A phenylalanine on one of the target's strands forms a hub of this binding site, with a helix and a strand of the starting binder both gathered around it. The target is the (3R)-hydroxyacyl-ACP dehydratase subunit HadB from Roseovarius indicus, and the binder is a 91-residue miniprotein.

Target sequence: MSHEPITWGPLRLEDFVRYAGASGDFNPLHYDRDHAQGAGMPDVIAQGMFSMGLLASSLETWFGTGRVSELSVRFRAPAFVGDSLVARVEEAGDGRVSVTLKRDDTEIVSGRAVIGAKRDG

Starting binder: DIWLDDLREEAERAGKILKEALDVEVIVEEDEVTIIPPEPSEEIKERARKFAKKIAKRVRDFSPPDLKSLLKLLFGGSLGFEVEEIPEDEE

Predicted starting complex, target first:
Amino acid sequence: MSHEPITWGPLRLEDFVRYAGASGDFNPLHYDRDHAQGAGMPDVIAQGMFSMGLLASSLETWFGTGRVSELSVRFRAPAFVGDSLVARVEEAGDGRVSVTLKRDDTEIVSGRAVIGAKRDG
Amino acid sequence: DIWLDDLREEAERAGKILKEALDVEVIVEEDEVTIIPPEPSEEIKERARKFAKKIAKRVRDFSPPDLKSLLKLLFGGSLGFEVEEIPEDEE
């Protein structure tokens, strides 16, 4: 219960480009405004897996590297360039936690994680 | 939802790559993705180092990579960018 929220952002287009290089996800929705707008988005959107990665990184900060043994998330809304996203965690007992990533009151990603014992053996 | 269709394709691609490179299980169901990292071992750590070097080569044309951040992204199966420590101006 002593885990402080973590703020990510404001998101920059460079962040999506670096993620594309790391992940191999070069869908133009994530870097080409004309393409994204032609597809019905107001602007370029973060990769969904990028947003999941922000929660995963937050969990590592809260609980330590290698302690997350499972992370399951649902994608609620896209994140945009300029967004500031707040990651929050709530423990549910027995090593289980609930996590959210929000832009203001809008959930971007929400989910559950299992925090295990140290896995380096 | 157009972005959910994109997400599904992203996650399926990532899942194949991560399974082959690092034995990470990625389960994709409509709007839900589950990641299960493998049990740590010296073999997995060595494979992670090789994968991270491959990723670093791929991204160096964008900016100098932060190898520790890339490794955390890939080795833990769920890492993202660290906002306060993103390099501002690297060659």

The phenylalanine is the target's Phe75, covered by the binder's Trp3, Leu7 and Val33. Beside it, the binder's second strand pairs with the target strand running from Leu71 to Phe75. Every structure and effect described here comes from a model's assessment of the interface, not from measurement. Each step mutates the reference, meaning the best binder so far.

Q: What does Phe81Leu do in the binder's fourth helix?

A: Predicted binding is essentially unchanged, so the starting design stays the reference. Phe81 has no steady target contact, and the smaller leucine only grazes the target's Thr65. Elsewhere, the binder's Ser63 loses its hydrogen bond to the target's Arg18 at no apparent cost.

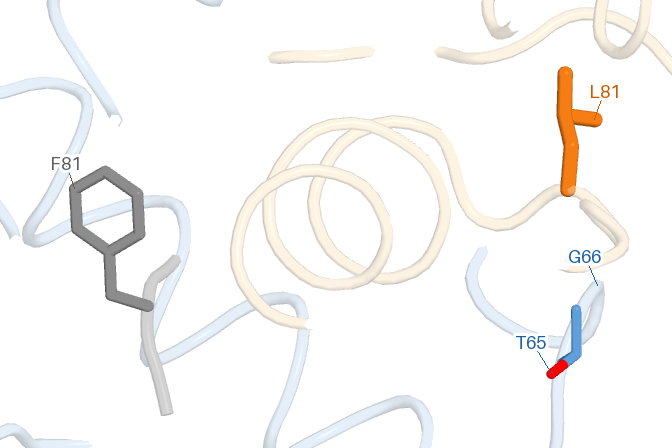
Phe81Leu near target Thr65 and Gly66, with the old binder laid onto the new pose, the old side chain gray, the new one orange and target residues blue. Dashes in these pictures mark polar contacts in a single prediction; some don't hold up in repeat predictions, and the text doesn't count them.

Q: What about Phe81Leu/Val83Ala?

A: The pair is an equivalent predicted binder and is not kept. Neither position 81 nor loop position 83 touches the target steadily before or after, which may be why trimming them matters so little.

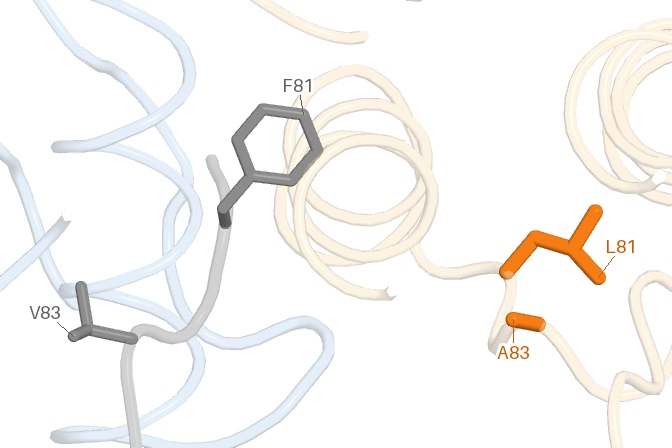
Phe81Leu/Val83Ala with the old binder laid onto the new pose and no target residue close enough to draw.

Q: How does Arg58Lys/Phe81Tyr fare?

A: Predicted binding holds level, and the reference stands. Arg58, in the second helix, brushes the target from Gly21 to Gly24; lysine keeps the charge but brushes only Gly21. Tyr81 just reaches the target's Thr65. At the target's Arg18, packing by the binder's Pro65 replaces the Ser63 hydrogen bond.

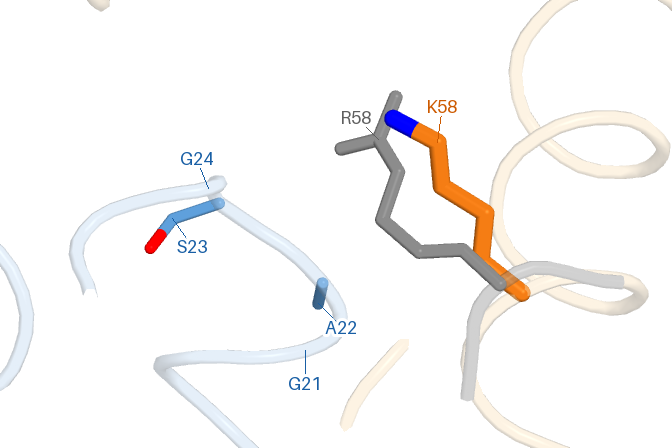
Arg58Lys beside target Gly21, Ala22, Ser23 and Gly24.

Q: What follows from Glu10Lys/Ile86Phe?

A: The pair is predicted to strengthen binding and becomes the reference. Glu10, in the first helix, hydrogen-bonds to the target's His30 and the backbone of Gly48 and Met49, but puts its negative charge close to the target's Asp25. Lysine gives up those bonds and forms a salt bridge with Asp25. The binder's Pro64 also gains a backbone hydrogen bond to the target's Arg18, while loop position 86 has no steady contact either way. Turning repulsion into attraction is the likely explanation, though this step does not separate the mutations.

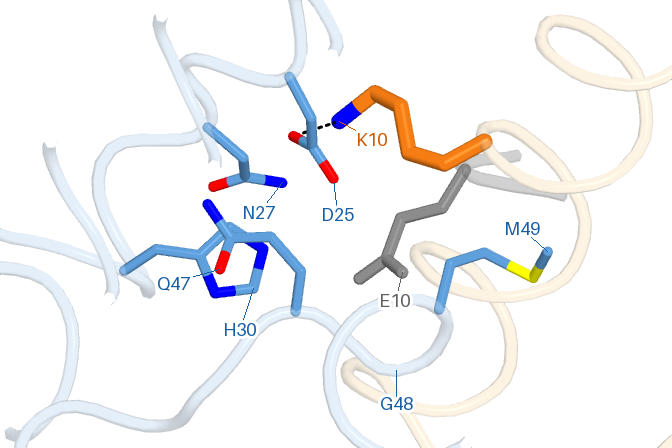
Glu10Lys among target Asp25, His30, Gly48 and Met49.

Q: How does the third helix take Leu70Val/Leu73Ile?

A: There is no real change in predicted binding, and neither mutation is carried forward. Val70 packs against the target's Arg18, as leucine does. Ile73 keeps the contact with the target's Phe50 and adds Tyr19 and Leu54, while the Pro64 hydrogen bond disappears. Broader packing brings no net gain here.

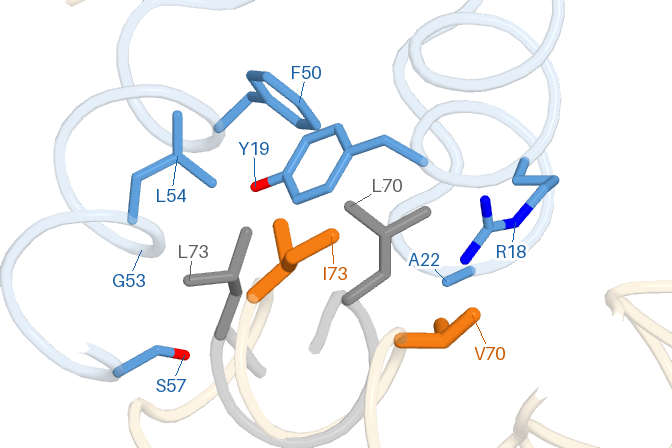
Leu70Val/Leu73Ile against target Arg18, Tyr19, Phe50 and Leu54.

Q: What is the effect of Lys45His/Ser78Met?

A: This is a comparable predicted binder, so the reference stays. Position 45, in the second helix, rests on the target's Asp120 with either side chain. In the fourth helix, Ser78 hydrogen-bonds to the backbone of the target's Ala56, whereas methionine lies against Val68 and Leu71. The polar bond and the hydrophobic contact may be a roughly even trade.

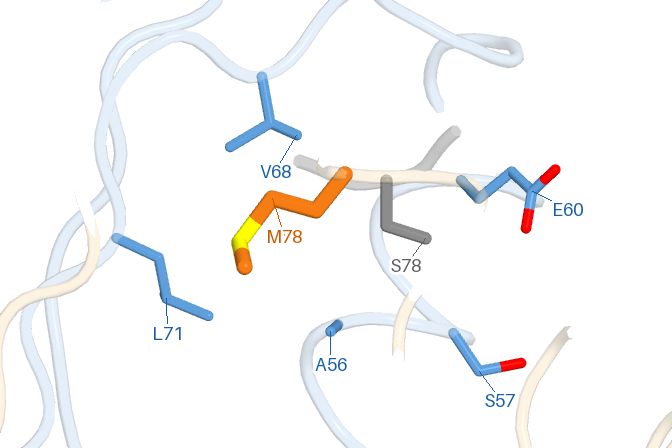
Ser78Met near target Ala56, Val68 and Leu71.

Q: What happens with Thr34Arg/Phe81Tyr?

A: The result is a poorer predicted binder and is dropped. Thr34, on the paired strand, packs on the target's Glu70 and hydrogen-bonds to Ser72. Arginine makes a salt bridge with Glu70 but loses the hydrogen bond, and Tyr81 has no steady contact. The pose shifts, drawing the binder's Val33 off the target's Met52 and Ile55 off Ala22, although new contacts form elsewhere. Threonine's branched side chain suits strands, so its loss may matter, but this step does not isolate it.

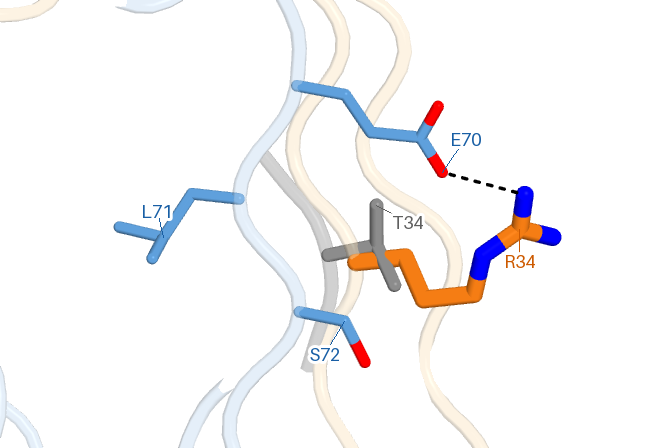
Thr34Arg over target Glu70, Leu71 and Ser72.

Q: What does Leu73Ile do alone?

A: It leaves predicted binding about the same and is not kept. Leu73 packs on the target's Phe50, while isoleucine this time finds no steady partner. The binder's own Phe75 gains contact with the target's Met52, perhaps compensating.

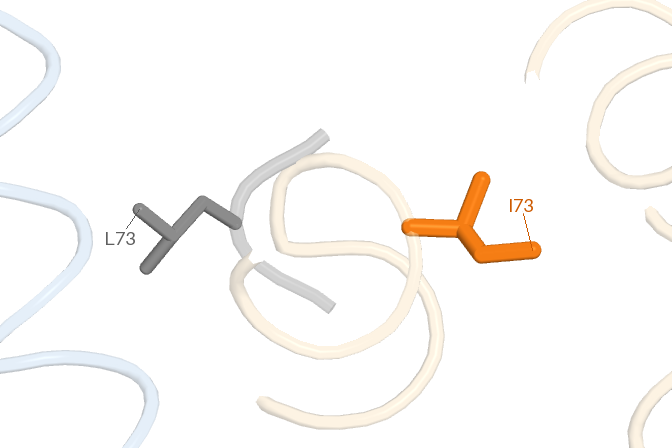
Leu73Ile with the old binder laid onto the new pose and no target residue near enough to show.

Q: How does Phe62Met/Phe81His compare?

A: It is predicted to weaken binding, and the reference holds. The ring of Phe62, in a binder loop, lies on the target's Gly21, and flexible methionine does not keep that contact, although the binder's Val59 picks it up. His81 loses phenylalanine's faint touch on the target's Gly66, and the Pro64 hydrogen bond goes too. Glycine leaves a flat surface that could suit a ring, but either mutation may be responsible.

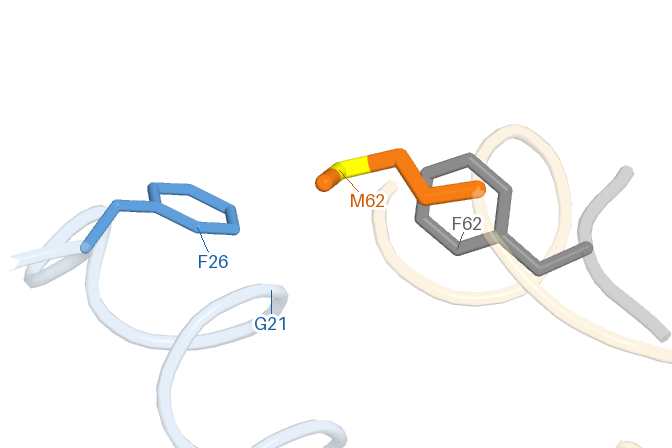
Phe62Met near target Gly21 and Phe26, with the old binder laid onto the new pose.

Q: What comes of Ser78Pro/Phe81Glu?

A: This is a poorer predicted binder and is set aside. Proline loses serine's hydrogen bond to the target's Ala56, and Glu81 has no steady contact. The binder's Leu70, Lys72 and Leu74 also let go of the target's Arg18, Glu60 and Ala22, respectively. Methionine at 78 lost the same hydrogen bond in a neutral pair, so a likelier cause is that the rigid proline, the new charge or both disturb this part of the binder.

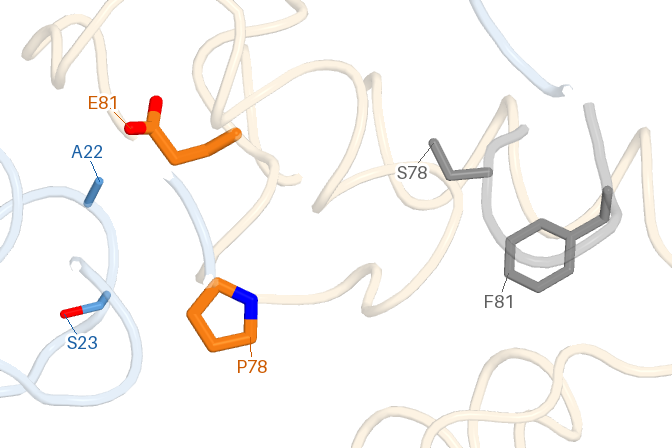
Ser78Pro/Phe81Glu with target Ala22 and Ser23, the old binder laid onto the new pose.

Q: What does Leu7Ile change in the first helix?

A: Predicted binding stays about level, and leucine remains. Isoleucine still packs on the target's Gly48 and Phe75 but not Met49. Among other small shifts, the binder's Trp3 gains contact with the target's Ile45 and the Pro64 hydrogen bond is lost. Either hydrophobic shape appears to fit.

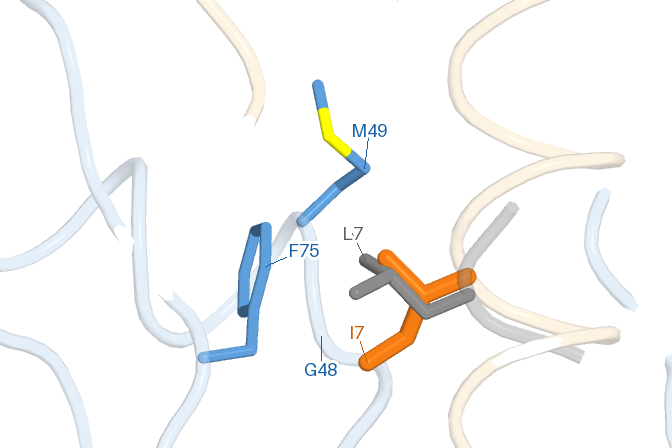
Leu7Ile against target Gly48, Met49 and Phe75.

Q: What about Glu82Arg in the fourth helix?

A: The mutation is predicted to weaken binding and is discarded. Neither side chain touches the target steadily, yet the pose shifts, the binder's Leu74 leaves the target's Ala22, and the Pro64 hydrogen bond is lost. Contacts at position 82 do not explain this, so the charge reversal may act indirectly.

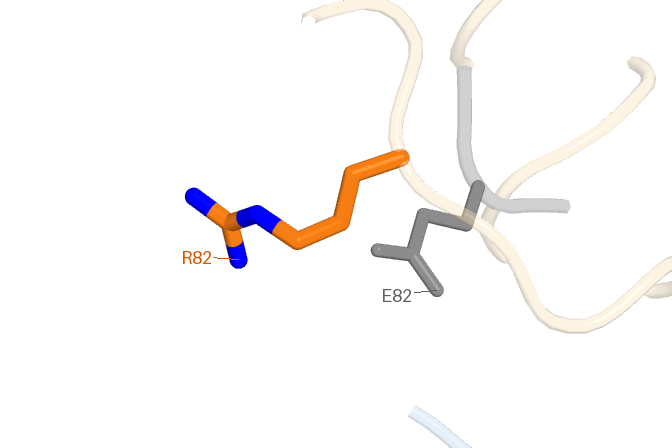
Glu82Arg, with no target residue close enough to draw.

Q: How does Leu7Met/Pro65Glu turn out?

A: It is a better predicted binder and takes over as the reference. Met7 keeps the target's Phe75 but gives up Gly48 and Met49. At the start of the third helix, Pro65 grazes the target's Arg18, while glutamate has no steady contact. Its neighbour Asp66 now forms a salt bridge with Arg18, and Val59 packs on the target's Gly21; the Pro64 hydrogen bond and the salt bridge from Lys72 to the target's Glu60 are lost. Removing proline may let Asp66 settle into place, but neither mutation can be credited alone.

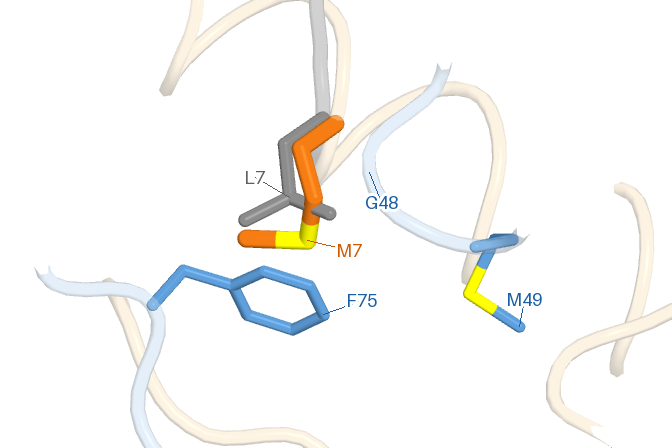
Leu7Met beside target Gly48, Met49 and Phe75.

Q: What if Lys10Glu restores the original residue?

A: The reversal is predicted to weaken binding, so lysine stays. Glutamate regains hydrogen bonds to the backbone of the target's Gly48 and Met49, but replaces the Asp25 salt bridge with a meeting of like charges. This mutation isolates position 10 and suggests that matching the charge is worth more than those bonds.

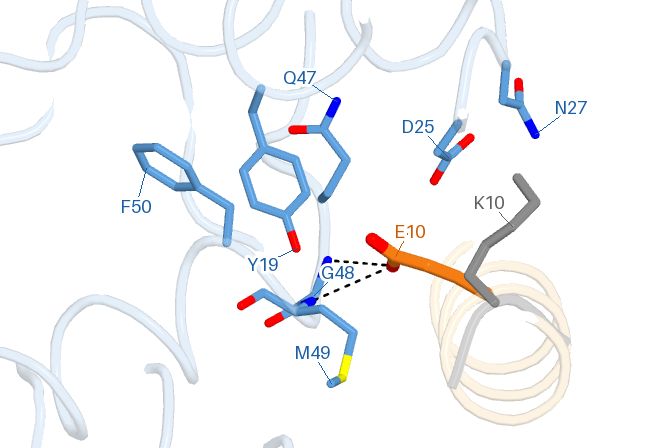
Lys10Glu near target Asp25, Gln47, Gly48 and Met49.

Q: What does Glu32Pro do on the paired strand?

A: It gives a far poorer predicted binder and is rejected. Glu32 hydrogen-bonds to the target's Ser72 and forms a salt bridge with Arg74; with proline, the binder cannot be placed with confidence at all. Proline removes the charge, lacks a backbone NH and fits strands badly, so it probably disrupts the pairing as well as the side-chain contacts.

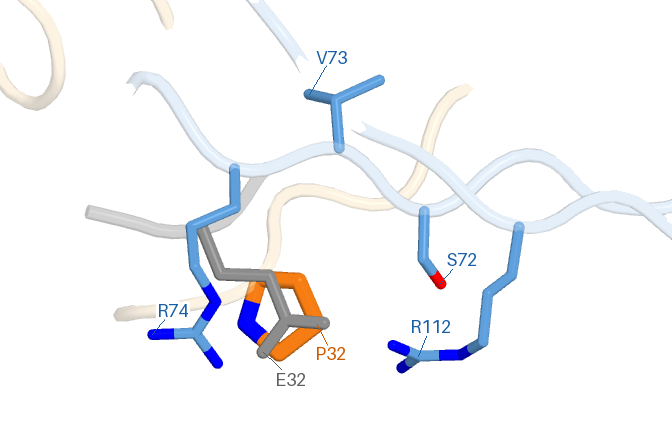
Glu32Pro beside target Ser72, Val73, Arg74 and Arg112.

Q: How does Lys10Glu/Leu73Ile perform?

A: This is a poorer predicted binder, and the reference is retained. Glu10 again sits against the like charge of the target's Asp25, and the binder's Arg13 loses a hydrogen bond to the backbone of Gly24. Ile73 keeps leucine's packing on the target's Phe50, Gly53 and Leu54, and packs on Tyr19 instead of hydrogen-bonding to it through the backbone. The earlier single mutations point to position 10 as the likely cause.

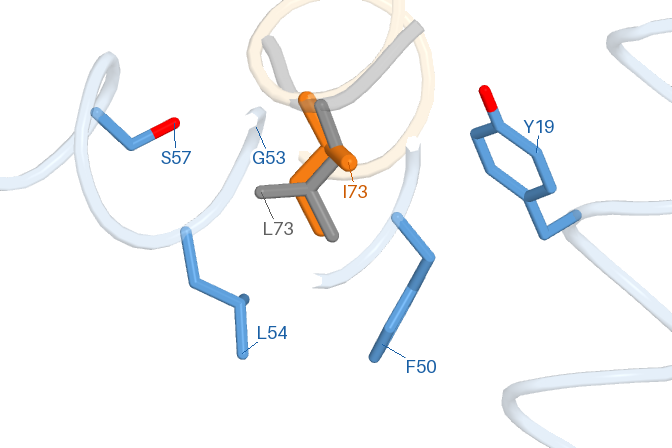
Leu73Ile among target Tyr19, Phe50, Gly53 and Leu54.

Q: What does Leu70Val do by itself?

A: It is predicted to strengthen binding and becomes the reference. Leucine packs on the target's Arg18, Tyr19 and Ala22, while the shorter valine touches only Ala22, so the contacts offer no direct explanation. A smaller side chain may let the helix sit more comfortably. Since Val70 was part of a neutral pair on an earlier reference, its benefit may depend on the surrounding residues.

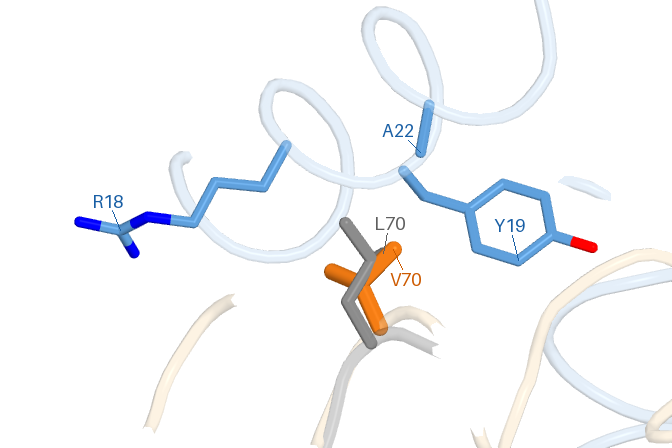
Leu70Val facing target Arg18, Tyr19 and Ala22.

The best design overall carries Leu7Met/Glu10Lys/Pro65Glu/Leu70Val/Ile86Phe. It is a far better predicted binder than the start, and its interface is modelled with confidence.

Final binder: DIWLDDMREKAERAGKILKEALDVEVIVEEDEVTIIPPEPSEEIKERARKFAKKIAKRVRDFSPEDLKSVLKLLFGGSLGFEVEEFPEDEE

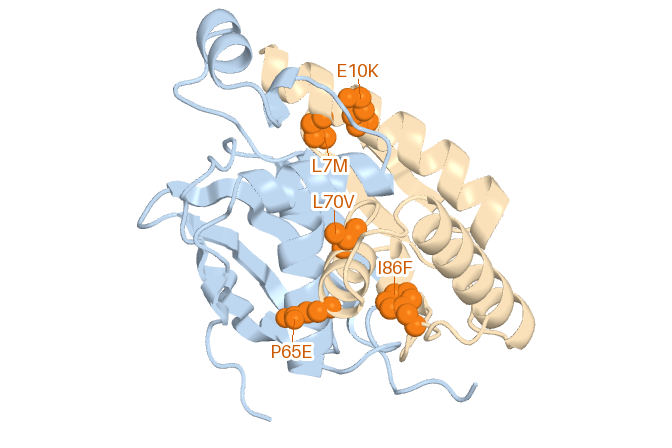
The final complex, with the target pale blue, the binder pale orange and side chains that differ from the start as orange spheres.

Q: What does this target want from a binder?

A: The predictions favor an intact strand from binder positions 31 to 35, with Glu32 facing the target's Arg74, Thr34 bonded to Ser72, and hydrophobic Val33 and Ile35 on Met52. They favor a positive side chain at position 10, opposite the target's Asp25. The target's Phe75 is covered by Trp3, which was never varied, and by a hydrophobic residue at position 7.

On the target's helices, the favored arrangement has Phe62 and the acidic Asp66 against Arg18, a compact valine at position 70 on Ala22, and leucine or isoleucine at 73 near Phe50.

The predictions argue against proline at position 32, glutamate at 10 and arginine at 82. With less certainty, they also disfavor the pairs Thr34Arg/Phe81Tyr, Phe62Met/Phe81His and Ser78Pro/Phe81Glu, the first of which shows that a new salt bridge need not improve a design when the pose moves with it.